Side-chain swaps in a minibinder for a bacterial transglutaminase domain-containing protein

The target is a bacterial transglutaminase domain-containing protein: MIHSEYLKAAQDAVAHVKSKVRYRGLNTAGGWIRHPDEVPGKFVARISSKIMGASRSAAYGGSFDAELYIDEVAKLGLESGTGNCSELSAIAFLYLKAKGIAPIEYFGVLRGAWNHAFVVLNRDASVPITDFATWSYQAVVCDPLYDRAADAGHLATWYSRMFPIKETDMWYRLDPA

The starting design is a 63-residue minibinder: DEDEGVKASQFTKRQLKAALRALANFSPKARKVYDRKLKKYGPKKFKTKAVLFETLIEAMRAV

All structures and binding outcomes here are computed predictions, not laboratory measurements.

Problem: Is swapping the binder's Gln10 to Trp and Asn25 to Arg deleterious to binding?

Solution: No, the pair is predicted to be neutral, and the starting design remains the reference, the design to beat. Trp10, in a loop, keeps the contact with target Pro40 and adds Val39. In helix 1, Arg25 still lies against target Leu68 but trades a hydrogen bond to Glu72 for packing. The effects may cancel, or both may be small.

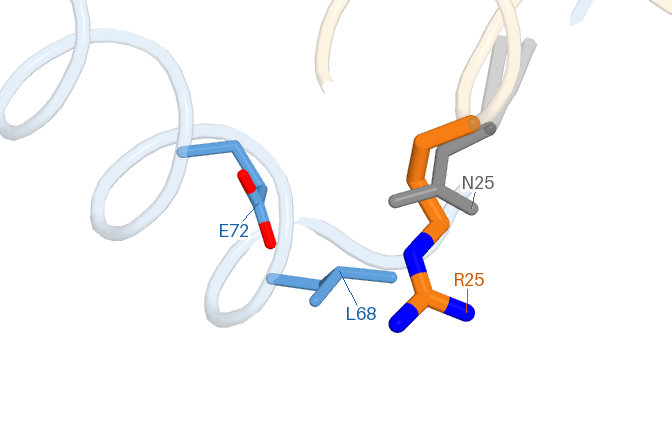
Asn25 to Arg beside target Leu68 and Glu72, with the old side chain gray, the new one orange and target residues blue. Throughout, dashed lines are the polar contacts of just the one model drawn; the description keeps to bonds found in a majority of the models.

Problem: What happens to binding when the binder carries Phe26 to Leu in helix 1?

Solution: Predicted binding improves, and this design becomes the reference. Both side chains meet the target's Leu68, Tyr69 and Glu72, but leucine gives up Ser55 and Phe64 and reaches Ile51. The smaller, branched side chain may sit more comfortably between these target helices than a rigid ring.

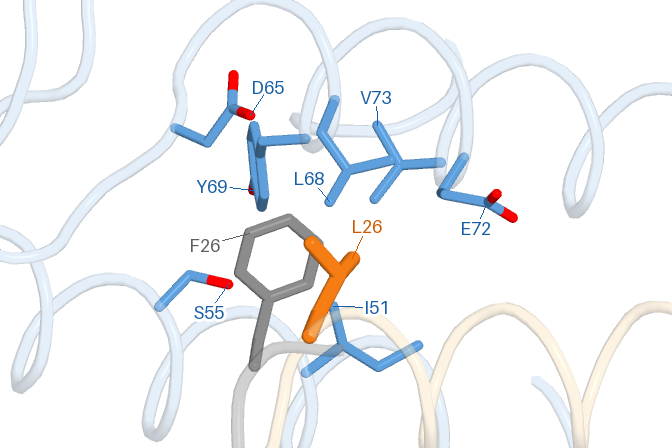
Phe26 to Leu among target Ile51, Ser55, Leu68, Tyr69 and Glu72.

Problem: How do Ala22 to Val in helix 1 and Ile57 to Tyr in helix 4 rate as modifications to the binder?

Solution: Very harmful, by prediction. In the reference, Ala22 grazes target Ile51 and Glu72, and Ile57 rests on target Phe43. With both enlarged, the binder can no longer be placed reliably. Crowding is plausible, but neither swap can be singled out.

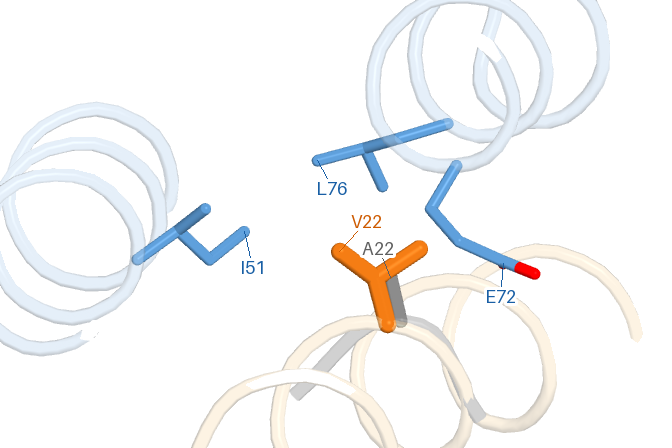
Ala22 to Val near target Ile51, Glu72 and Leu76.

Problem: Is pairing Arg14 to Lys with Leu26 to Phe, both in the binder's helix 1, deleterious?

Solution: Yes, modelled binding weakens. Lys14 preserves the salt bridge to target Glu79, while Phe26 leaves target Ile51 and returns to Ser55 and Phe64. Since this undoes the gain from the second step, the ring is the likelier cause.

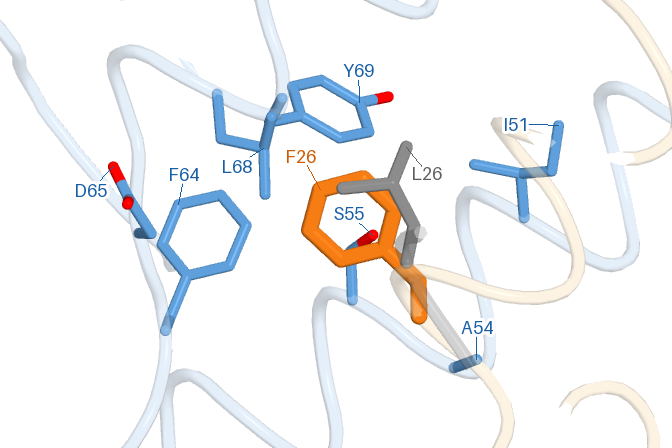
Leu26 to Phe among target Ile51, Ser55, Phe64, Leu68 and Tyr69.

Problem: What happens when the binder carries the loop swap Phe11 to Lys?

Solution: Binding is predicted to deteriorate sharply. Phe11 covers the target's Pro40 and Phe43, whereas lysine only brushes Tyr23 and Asp37. The binder's Glu2, Val6 and Gln10 lose packing too, suggesting that the ring anchors this whole stretch on a nonpolar patch ill suited to a charge.

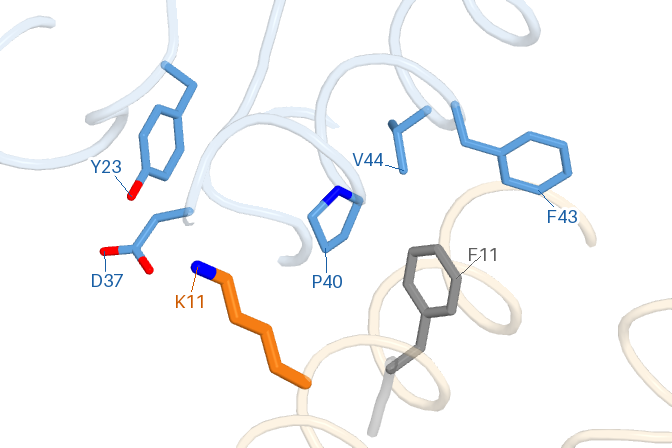
Phe11 to Lys with target Tyr23, Asp37, Pro40 and Phe43.

Problem: How does the binder fare with Phe11 to Tyr in the loop and Leu23 to Tyr in helix 1?

Solution: Its predicted binding is far worse. Phe11 had rested on target Pro40 and Phe43, and Leu23 on target Ile51, but the variant yields no trustworthy arrangement. Added hydroxyls or bulk may disturb these nonpolar contacts, and either swap could be responsible.

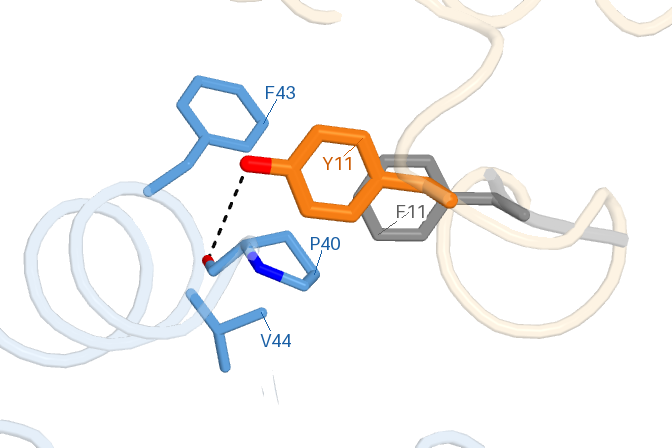
Phe11 to Tyr beside target Pro40, Phe43 and Val44.

Problem: Is Asn25 to Asp together with Leu26 to Phe deleterious to the binder?

Solution: Yes, severely so in the prediction, which leaves the binder's position uncertain. Asn25 had hydrogen-bonded to target Glu72, and aspartate would bring a negative charge up to that acid. Earlier designs with Phe26 still docked, so repulsion is a reasonable suspect, although Asp25 is not tested alone.

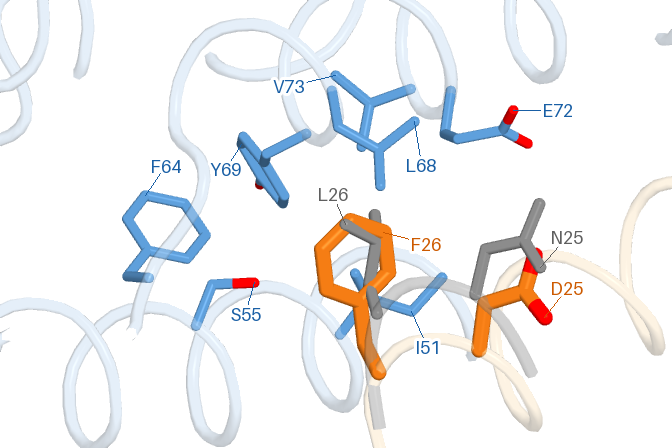
Leu26 to Phe and Asn25 to Asp near target Ile51, Leu68, Tyr69 and Glu72.

Problem: What happens to binding with Ile57 to Met in the binder's helix 4?

Solution: It is expected to deteriorate. Either side chain touches target Phe43, and the binder's Met60 even gains contacts with target Phe43 and Lys50. The contacts do not explain the loss, though flexible methionine may cost more to hold in place.

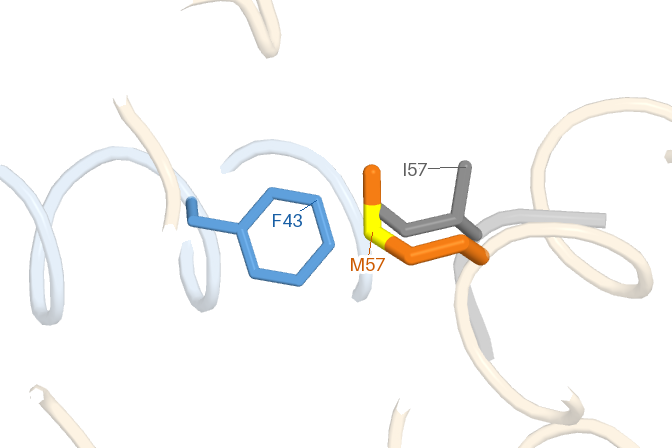
Ile57 to Met beside target Phe43.

Problem: How does the loop swap Ala8 to Glu rate as a modification to the binder?

Solution: Harmful, the prediction says. Neither residue makes lasting contact with the target. Elsewhere, the binder's Glu2 gains a salt bridge to target Lys50 and its Gln15 a hydrogen bond to target Ser80, so the contacts leave this decline unexplained.

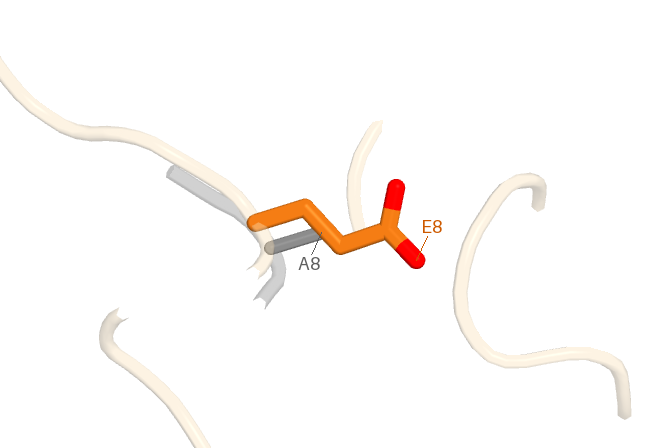
Ala8 to Glu, with no target residue near enough to draw.

Problem: Is combining the binder swaps Ala19 to Tyr in helix 1 and Lys47 to Asn in helix 3 deleterious?

Solution: No, it is predicted to be advantageous, and both swaps join the reference. Ala19 hardly reaches target Ile47 and Leu76. Tyrosine settles against both, adds Val44 and Ser80, and hydrogen-bonds to Thr82, although the binder's Arg14 loses its salt bridge to target Glu79. Binder position 47 has no stable target contact before or after. Filling unused space with tyrosine is thus the likely benefit, but this step does not isolate it.

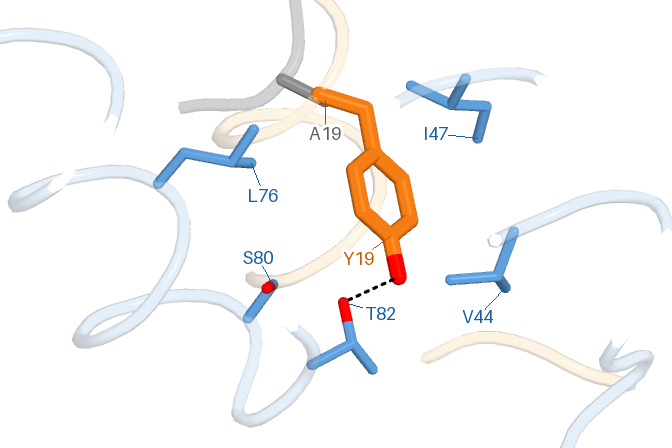
Ala19 to Tyr among target Val44, Ile47, Leu76, Ser80 and Thr82.

Problem: What happens when the binder's loop carries Gln10 to Leu?

Solution: Computed binding falls below that of the new reference. Both residues lean on target Pro40, so the more hydrophobic side chain finds no new partner. The binder's Arg21 also slips off target Lys75, though the cause of the decline is unclear.

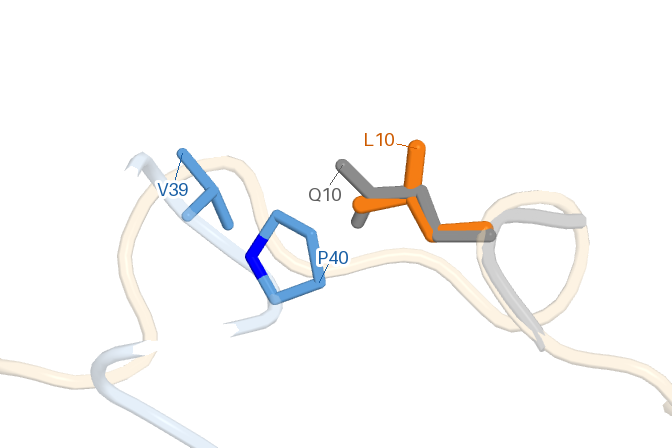
Gln10 to Leu beside target Val39 and Pro40.

Problem: How does Val6 to Phe, also in the binder's loop, rate?

Solution: Very harmful to predicted binding. The ring keeps valine's contact with target Phe43 and adds Pro40, but the binder's Asp3 loses its hold on Phe43. Extra bulk may unsettle a loop that already fits closely.

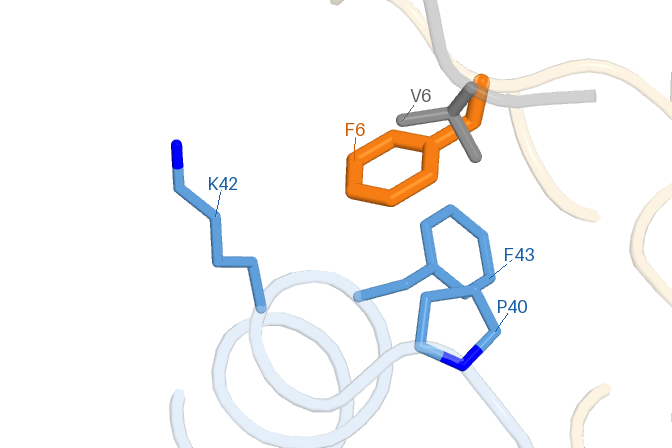
Val6 to Phe with target Pro40, Lys42 and Phe43.

Problem: Is Val63 to Gln, at the binder's C-terminus, deleterious?

Solution: No, it is modelled as neutral, and the reference keeps valine. Either residue lies against target Lys50, which gains contact with the binder's Leu23 and loses a hydrogen bond to the binder's Met60 backbone. Lysine's long chain and charged tip may suit both nonpolar and polar neighbors.

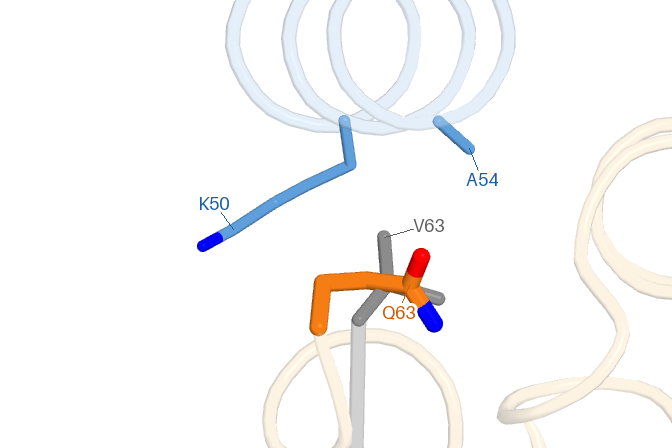
Val63 to Gln near target Lys50 and Ala54.

Problem: What happens when the binder carries Val6 to Ile in the loop and Met60 to Tyr in helix 4?

Solution: Predicted binding drops steeply. Ile6 adds target Val39 to its Phe43 contact. Tyr60 retains target Phe43, Arg46, Ile47 and Lys50 but loses the backbone hydrogen bond to Lys50. The binder's Asp3 also leaves target Phe43, and its Tyr19 no longer bonds to target Thr82. Either enlargement might nudge the binder out of position.

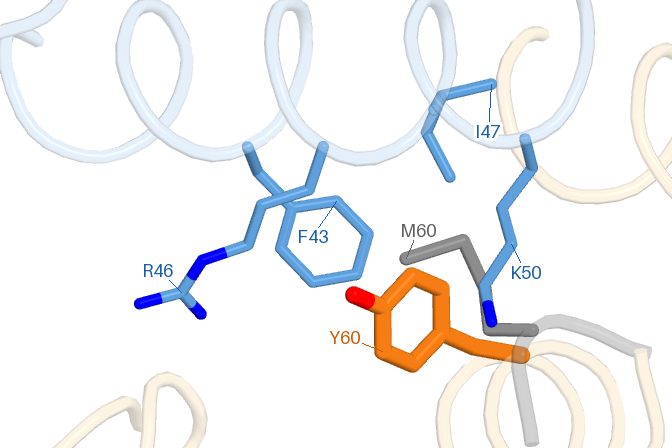
Met60 to Tyr among target Phe43, Arg46, Ile47 and Lys50.

Problem: How does Gln15 to Ala in helix 1 rate as a change to the binder?

Solution: It is computed to be harmful. Alanine still touches target Ser80 but cannot replace glutamine's hydrogen bond to that residue's backbone, which probably accounts for the loss.

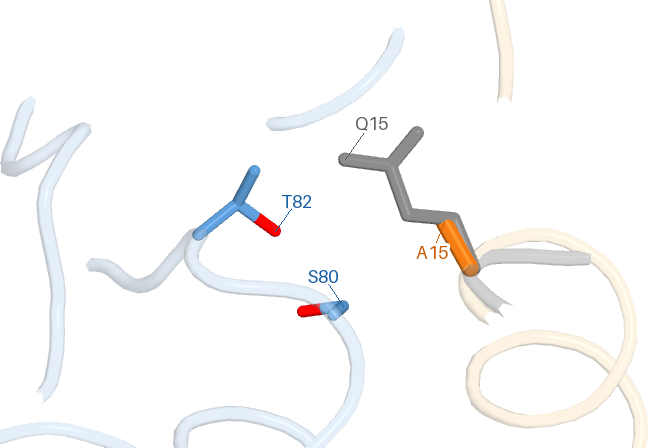
Gln15 to Ala beside target Ser80 and Thr82.

Problem: Is Glu2 to Asp, near the binder's N-terminus, deleterious?

Solution: No, predicted binding stays about level, and the reference is unchanged. Glutamate forms a salt bridge with target Arg46, which the shorter aspartate only skims. That bridge apparently contributes little.

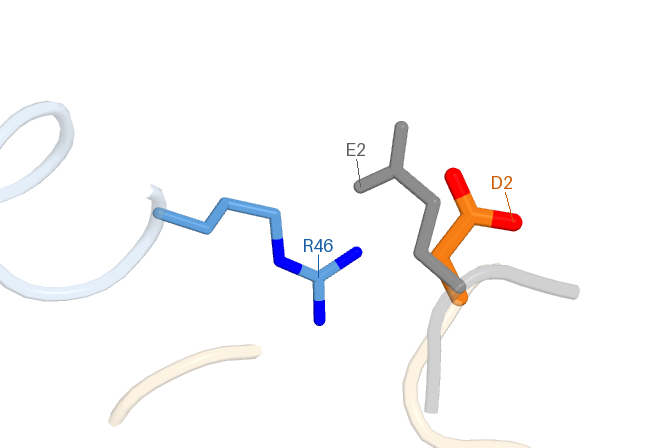
Glu2 to Asp beside target Arg46.

The best design carries Ala19 to Tyr, Phe26 to Leu and Lys47 to Asn, has a confidently modelled interface, and is predicted to bind far better than the start: DEDEGVKASQFTKRQLKAYLRALANLSPKARKVYDRKLKKYGPKKFNTKAVLFETLIEAMRAV

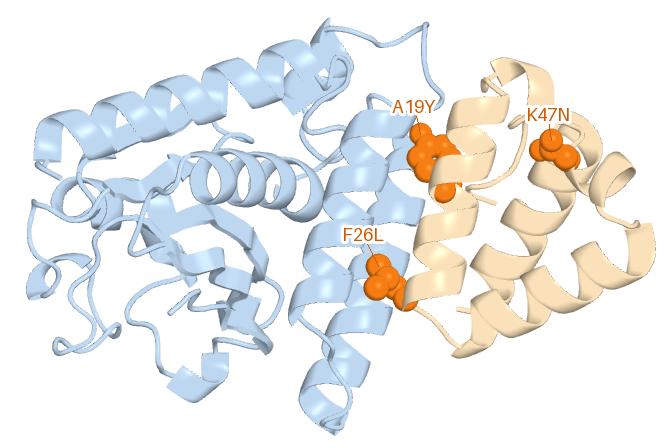
The final complex, with the target pale blue, the binder pale orange and the side chains that differ from the start as orange spheres.

Against this target, the predictions favor a first helix that fits closely along the target's helices. At binder position 26, leucine is preferred to phenylalanine beside target Leu68, Tyr69 and Glu72. At 19, tyrosine appears to suit the surface around target Val44, Ile47 and Leu76 while bonding to Thr82. Position 15 favors glutamine, which reaches the backbone of target Ser80. Around target Pro40 and Phe43, the favored binder residues are nonpolar: Val6, Phe11, Ile57 and probably Met60.

The predictions argue against lysine at binder position 11, phenylalanine at 6, glutamate at 8, leucine at 10 and methionine at 57. Paired swaps also cast doubt on an acid at 25, facing target Glu72, and on extra bulk at 22, 23 or 60. Positions 2 and 63, at the ends of the binder, look more forgiving.